The target is a DinB-like domain-containing protein from Bacillales, and the sequence used here may be just one domain of it. The site centers on a proline-rich loop near the N-terminus and the short helices on either side, with neighboring strands and helices forming the rim.

Target: MLTRPTVNEYPPFYKRYIDLVPEQDLFSFLEQQSKEVDERLRDLPEDKWGYRYAPNKWRLKEVVGHIIDTELIMHFRLFHISRGDHAPLSGFDQEDYIQASPYGAYDPNSLLDYHKNVRQTTLSTLKGLTDDDWLKQGCIDDQPISTRSLAFIIAGHTLHHLNMIKEKYL

Starting design, a 77-residue minibinder: MTFLEQLEKYDPDDAEDRERVLDRLNDYYRRFLREFRRLEAAAPTDPDKARAAVELAASLERKLDEFFARYGPYYDN

Co-folded model of the target and the binder:
Amino acid sequence: MLTRPTVNEYPPFYKRYIDLVPEQDLFSFLEQQSKEVDERLRDLPEDKWGYRYAPNKWRLKEVVGHIIDTELIMHFRLFHISRGDHAPLSGFDQEDYIQASPYGAYDPNSLLDYHKNVRQTTLSTLKGLTDDDWLKQGCIDDQPISTRSLAFIIAGHTLHHLNMIKEKYL
Amino acid sequence: MTFLEQLEKYDPDDAEDRERVLDRLNDYYRRFLREFRRLEAAAPTDPDKARAAVELAASLERKLDEFFARYGPYYDN
Repeated sequence: MLTRPTVNEYPPFYKRYIDLVPEQDLFSFLEQQSKEVDERLRDLPEDKWGYRYAPNKWRLKEVVGHIIDTELIMHFRLFHISRGDHAPLSGFDQEDYIQASPYGAYDPNSLLDYHKNVRQTTLSTLKGLTDDDWLKQGCIDDQPISTRSLAFIIAGHTLHHLNMIKEKYL
Repeated sequence: MTFLEQLEKYDPDDAEDRERVLDRLNDYYRRFLREFRRLEAAAPTDPDKARAAVELAASLERKLDEFFARYGPYYDN
């Protein structure tokens, strides 16, 4: 069973996401979470997908797009670090990414299918990792980050935004 | 002056101050890492250093919990 990263293994900002992940098998949690994203959102009416809960906030569709963006980036970082590559990794600007994104034009079912496909690719990567791979460390913006931290960040970041969707958009 | 007290001069509704707050958080974490790594290097042969490393990490966790309780909402989109 994969154990939770310790606070010295990740940039401090990510603690807000890692702490959200419940004490249970991470693989089962990630599989269940993918189903929850789909089941909660698939039947929403089209006008809900364009909804912003305040004028300067993202549309629901853009929040889901941000979940996808973040998982793609964290998955790549995880893959990179798990291979023992020590090349430093850059940050990204989530607002710039959404502004440049095509998500506004996505059919909502296609967007949810995209999230599902991204999560399945993540799960395939995680299933191939050895115990040693999980403990490998890389570097983002001069801060350490472990392979297992990135897996917990994917889970916790998605959970953070699902909670926000339930509270603010639904 | 404590870490959180040093942040009181910043306005979390201001985008530039939010970046400055993150810079301070990262500086604080960098100092933690230097001391933590020093203690961990000695820990295999020194139980007092092993215990100090655990206590230092626990202290950081408490400070981060306080930080996110106070500032977390300002970083949500």

Every structure and binding effect described here is computed, and none has been measured. The binder's second and third helices lie against target V7, N8, P12, F13, K15 and R16, while its C-terminal tail reaches target W58, Q94 and H160. Each step makes one mutation in the running best.

## Step 1: F68D

Binder F68, in helix 3, rests against target P12, F13 and R16. Replacing it with aspartate is predicted to destabilize the complex severely, and no reliable binding mode emerges. Aspartate might seem a good partner for R16, but it probably cannot replace a ring that covers a proline and a phenylalanine, and burying its charge there would be costly.

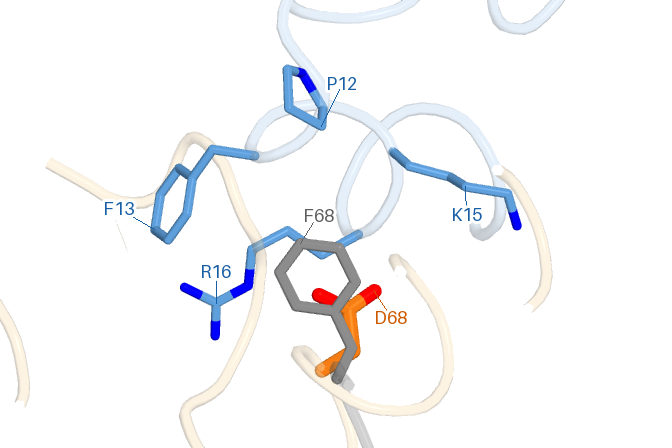
F68D laid onto the earlier pose near target P12, F13, K15 and R16, with the old side chain in gray, the new one in orange and target residues in blue. Only one of the repeated predictions is pictured each time, with dashes for its possible hydrogen bonds; the text counts only contacts that most of the models share.

## Step 2: Y28F

This mutation removes the hydroxyl from binder Y28, a helix 2 residue with no consistent target contact. It is predicted to be highly damaging. F28 stays off the target too. Elsewhere, binder Y29 and Y75 gain contacts, while the tail loses its hydrogen bonds to target H160 and Q94. These shifts do not readily explain so large an effect.

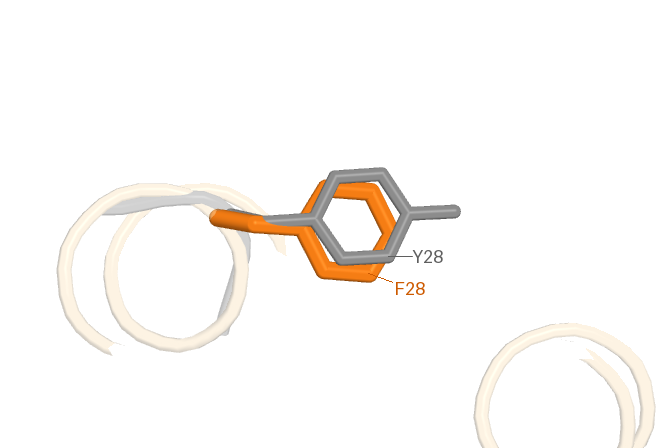
Y28F, with no target residue close enough to be drawn.

## Step 3: P12M

The binder's own P12 sits in a loop, out of regular contact with the target. Methionine here is predicted to be tolerated, with essentially no change, and the starting design remains the running best. M12 does not engage the target either, which probably explains the indifference. The hydrogen bond from binder N77 to target Q94 disappears at no apparent cost.

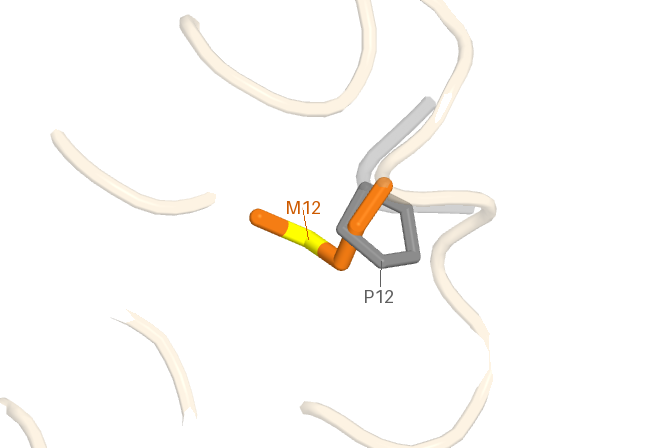
P12M in the binder, with no target residue near enough to show.

## Step 4: L60P

Binder L60 lies in helix 3, against target V7. With proline in its place, the complex is predicted to be greatly destabilized, and the binder has no dependable placement. Proline lacks the backbone NH needed for helical hydrogen bonding, so it likely distorts a helix that supplies much of the interface.

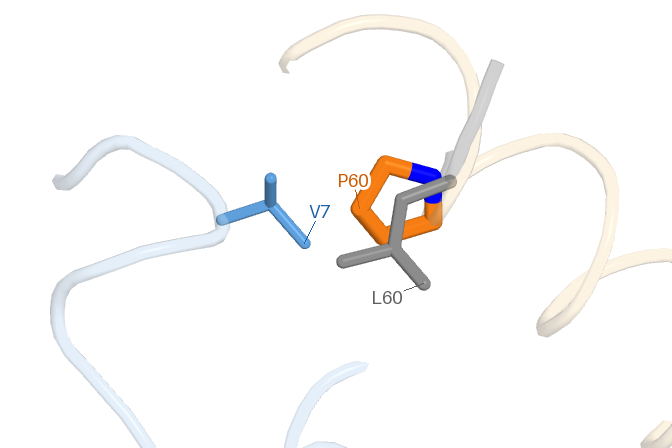
L60P superimposed on the earlier pose, beside target V7.

## Step 5: F36M

In helix 2, binder F36 leans on target N8. The mutation to methionine is predicted to be very damaging, leaving the docking uncertain. Both side chains are hydrophobic, but methionine is slimmer and more flexible. The flat ring may be needed to seat N8, to brace the binder's own helices, or both.

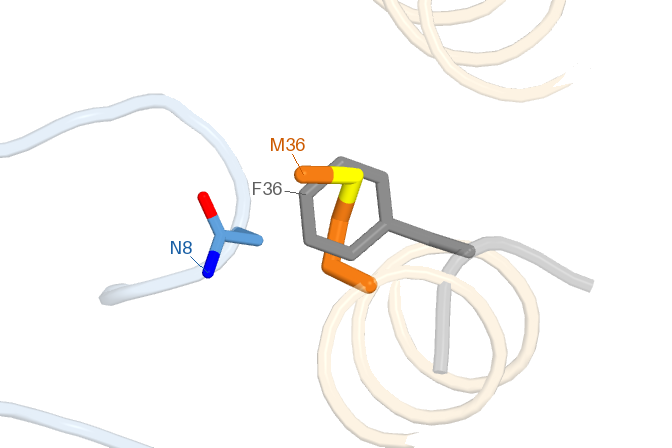
F36M placed on the earlier pose, next to target N8.

## Step 6: D76I

Binder D76, in the tail, forms a salt bridge with target R16 and a hydrogen bond with H160. Isoleucine is predicted to destabilize the complex, though less than the mutations in steps 4 and 5. I76 only grazes those two residues. The backbone hydrogen bond from binder G72 to R16 also goes, as does the packing of binder N77 on target W58. A nonpolar side chain seems to suit this polar patch poorly, loosening the surrounding tail.

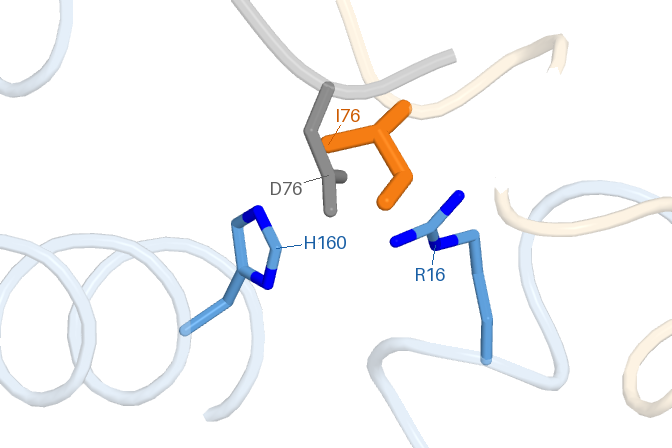
D76I with target R16 and H160.

## Step 7: A57L

Binder A57, in helix 3, only brushes target V7. Enlarging it to leucine is predicted to be damaging. L57 does reach target N8, and binder Y75 gains a backbone hydrogen bond to target R16, while the N77 bond to target Q94 is lost. An added contact need not be a useful one: leucine may cover the polar amide of N8 without offering it a hydrogen bond.

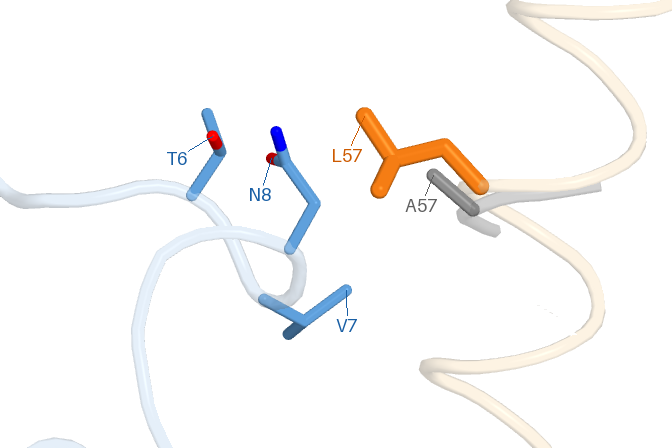
A57L with target T6, V7 and N8.

## Step 8: L25Y

Binder L25 extends from helix 2 onto target P12. Tyrosine at this position is predicted to destabilize the complex strongly, and no trustworthy pose is found. Leucine probably fits closely against the proline ring, in a space poorly suited to a longer, rigid side chain with a polar tip.

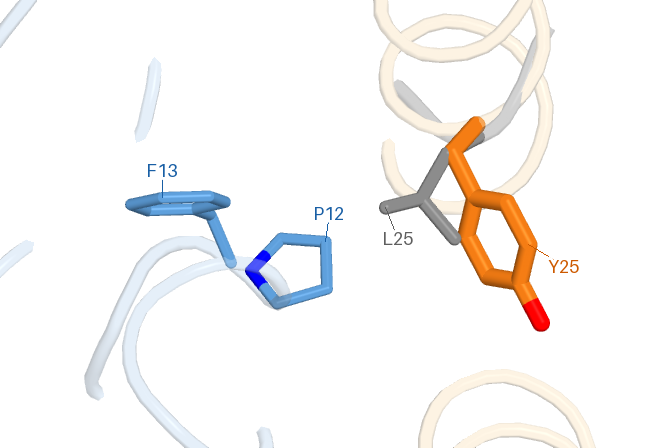
L25Y near target P12 and F13.

## Step 9: E61L

Binder E61, in helix 3, lies along target V7 and K15. Swapping it for leucine is predicted to do major damage, and the model no longer settles on a binding mode. Leucine could in principle pack on V7, but it offers nothing to the lysine's positive charge. Glutamate likely serves both neighbors, with its methylenes providing packing and its carboxylate complementing K15.

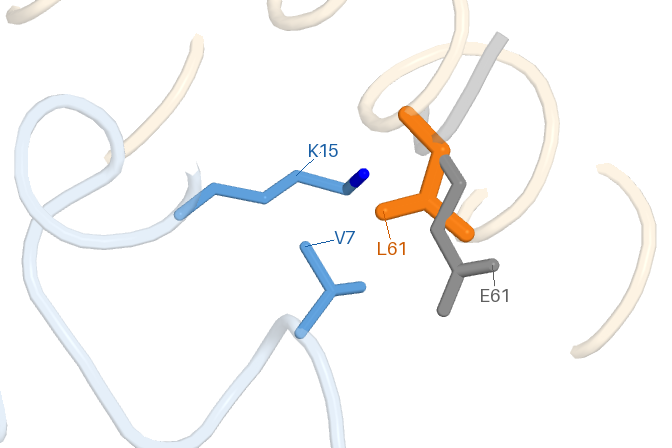
E61L overlaid on the earlier pose, with target V7 and K15.

## Step 10: L25E

This step puts glutamate in place of binder L25, the leucine on target P12. A large destabilization is predicted, again without a credible pose, so the starting design is still the running best. A carboxylate would have to shed water against a nonpolar ring. Together with L25Y, this suggests that the position needs a hydrophobic side chain of about leucine's size.

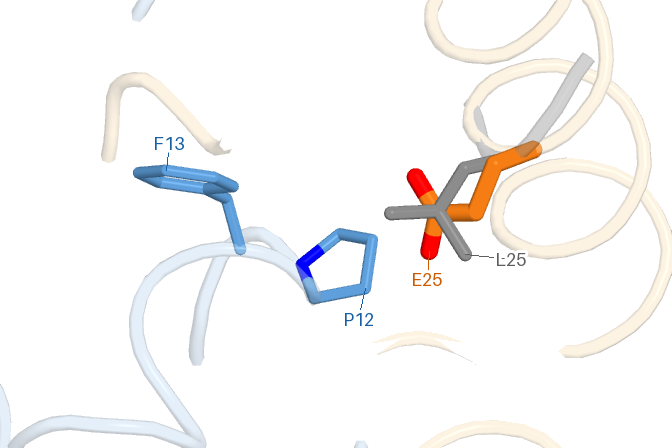
L25E mapped onto the earlier pose, near target P12 and F13.

## Step 11: L60Y

Binder L60, which contacts target V7, now becomes tyrosine. This mutation is predicted to stabilize the complex, and it is carried forward in the new running best. Y60 still packs on V7. Binder Y29 trades its hydrogen bonds to the backbone of target V7 and Y10 for packing on Y10 and P11, and binder L33 leaves target N8. The larger ring may fill the space beside V7 better while preserving the helix, as proline presumably could not.

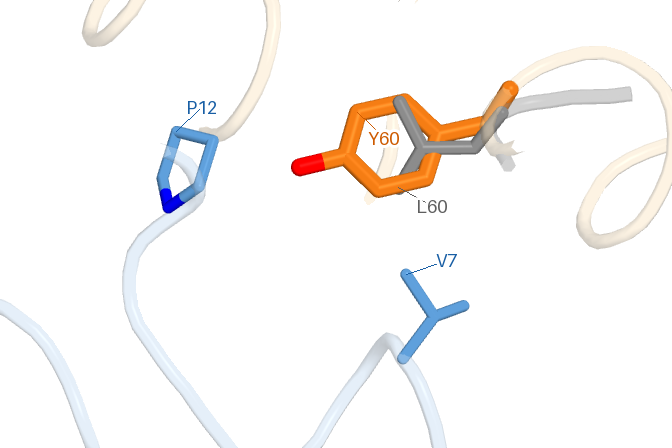
L60Y with target V7 and P12.

## Step 12: R37Y

Binder R37, in helix 2, makes only glancing contact with target Q137 and P144. Tyrosine is predicted to be tolerated but about neutral, so it is not kept. Y37 hydrogen-bonds to target N8. Binder Y29 regains its bond to the Y10 backbone, and binder F32 and L33 pack on target V7 and N8, respectively. At this edge of the site, the new interactions may do little more than replace those with water.

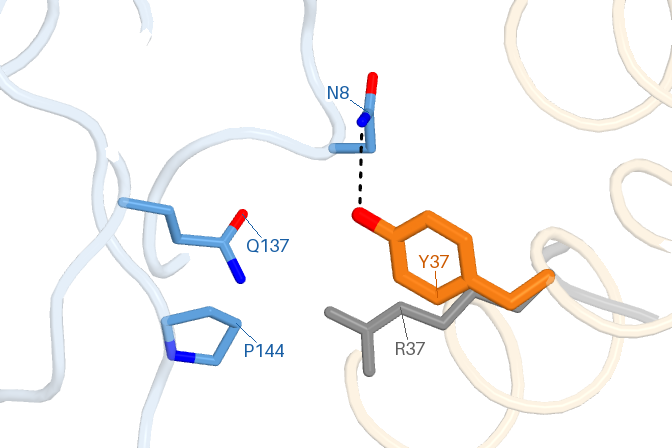
R37Y with target N8, Q137 and P144.

## Step 13: F68W

Here tryptophan replaces binder F68, the ring over target P12, F13 and R16. The change is predicted to be advantageous, and it joins L60Y in the running best. W68 keeps the packing on F13 and R16 and adds a hydrogen bond to the P12 backbone. Its indole probably supplies both the broad surface that aspartate lacked and an NH donor that phenylalanine lacks.

Nearby, binder Y75 exchanges packing on F13 for a backbone hydrogen bond to R16. Binder Y29 loses its bond to the target N8 backbone, and binder E61 comes close to the like-charged target D19.

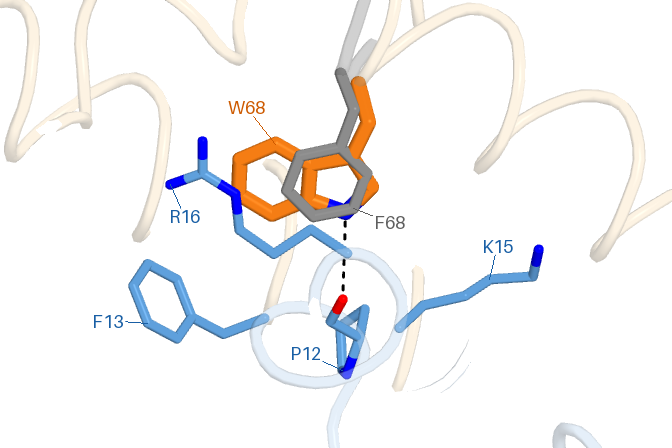
F68W with target P12, F13, K15 and R16.

## Step 14: K49A

Binder K49 is in helix 3 and has no lasting contact with the target. Trimming it to alanine is predicted to leave stability about where it was, and the mutation is not retained. A49 is also clear of the target, and alanine suits a helix, so little effect seems reasonable. Binder Y29 picks up hydrogen bonds to the backbone of target Y10 and P144 without evident benefit.

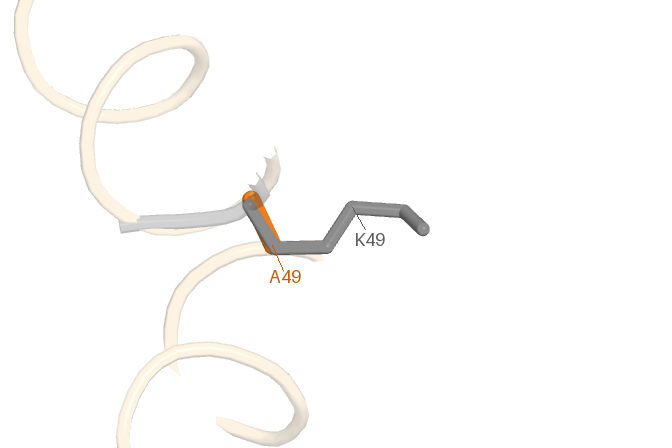
K49A, with no target residue within drawing range.

## Step 15: A57H

Histidine now replaces binder A57, which scarcely reaches target V7. It is predicted to be tolerated, with no clear gain, and alanine stays. H57 packs on target V7 and N8 and hydrogen-bonds to N8. Binder Y29 recovers its bond to the N8 backbone, and binder E61 moves away from target D19. Satisfying the asparagine may be why histidine fares better than leucine did, although the two were tested in different backgrounds.

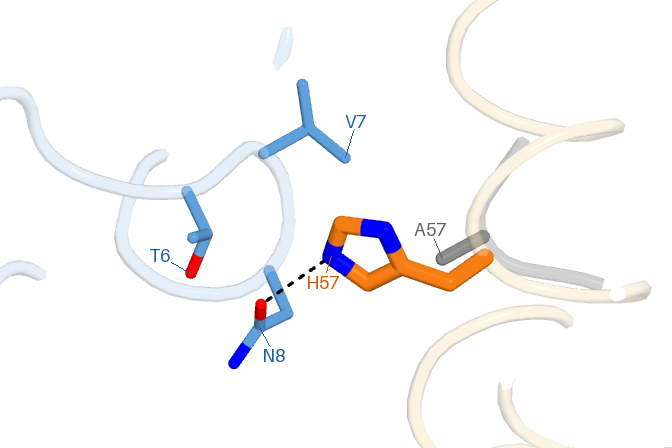
A57H with target T6, V7 and N8.

## Step 16: N77L

Binder N77, the C-terminal residue, touches target W58 and hydrogen-bonds to Q94. Leucine is predicted to make no appreciable difference to the complex, so the running best is unchanged. L77 packs on Q94 and hydrogen-bonds through its backbone to target Y17, while binder D76 loses its salt bridge with target R16. The tail seems able to trade one set of contacts for another, so that salt bridge alone may not explain the cost of D76I.

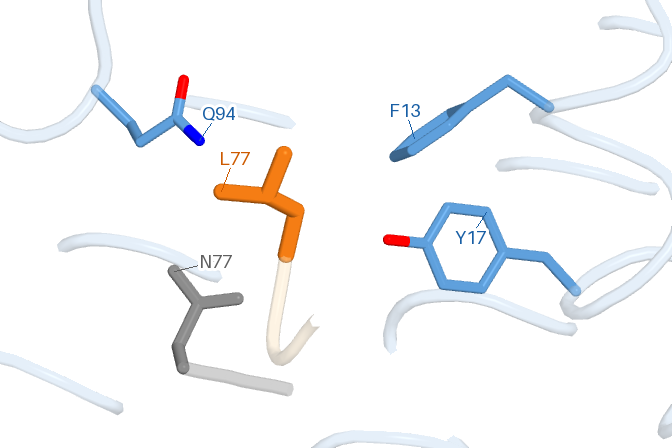
N77L with target F13, Y17 and Q94, the old binder being laid onto the new pose.

## What the target wants

The best design is the starting sequence plus L60Y and F68W. It is predicted to form a more stable complex than the start, with a confidently modelled interface.

Final design: MTFLEQLEKYDPDDAEDRERVLDRLNDYYRRFLREFRRLEAAAPTDPDKARAAVELAASYERKLDEFWARYGPYYDN

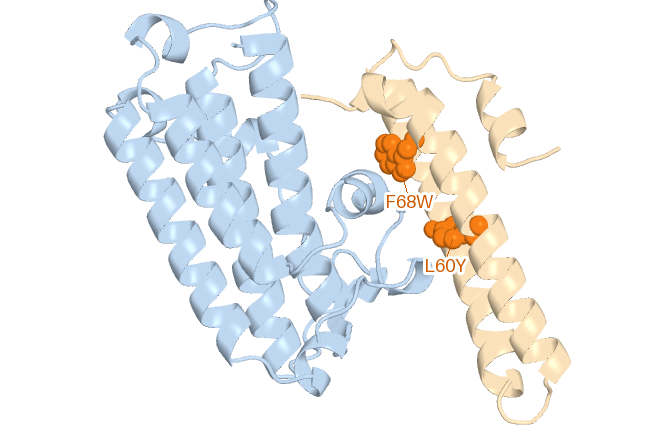
The whole final complex, with the target in pale blue, the binder in pale orange and the side chains that differ from the start as orange spheres.

The predictions favor a closely fitted nonpolar cover for target V7, P12 and F13. That means a large aromatic at binder position 68, preferably tryptophan with its bond to the P12 backbone, tyrosine at 60 against V7, and leucine at 25 on P12. Phenylalanine is preferred at 36, beside target N8. Binder L22, Y29, F32, L33 and L64 complete this surface, though none was mutated.

Around that core, the predictions favor acidic side chains facing the target's basic ones: binder E61 toward K15, which the untested D65 also pairs with, and D76 near R16. Position 57 does as well with alanine as with histidine, and binder positions 12, 37, 49 and 77 each accept the one substitution tried. Binder Y28 is best kept, even though it makes no consistent target contact.

The changes to avoid, on these predictions, are an acid at 25 or 68, tyrosine at 25, methionine at 36, proline in the middle of helix 3, and aliphatic side chains at 57, 61 or 76 that present a sizable nonpolar surface to the target's polar groups.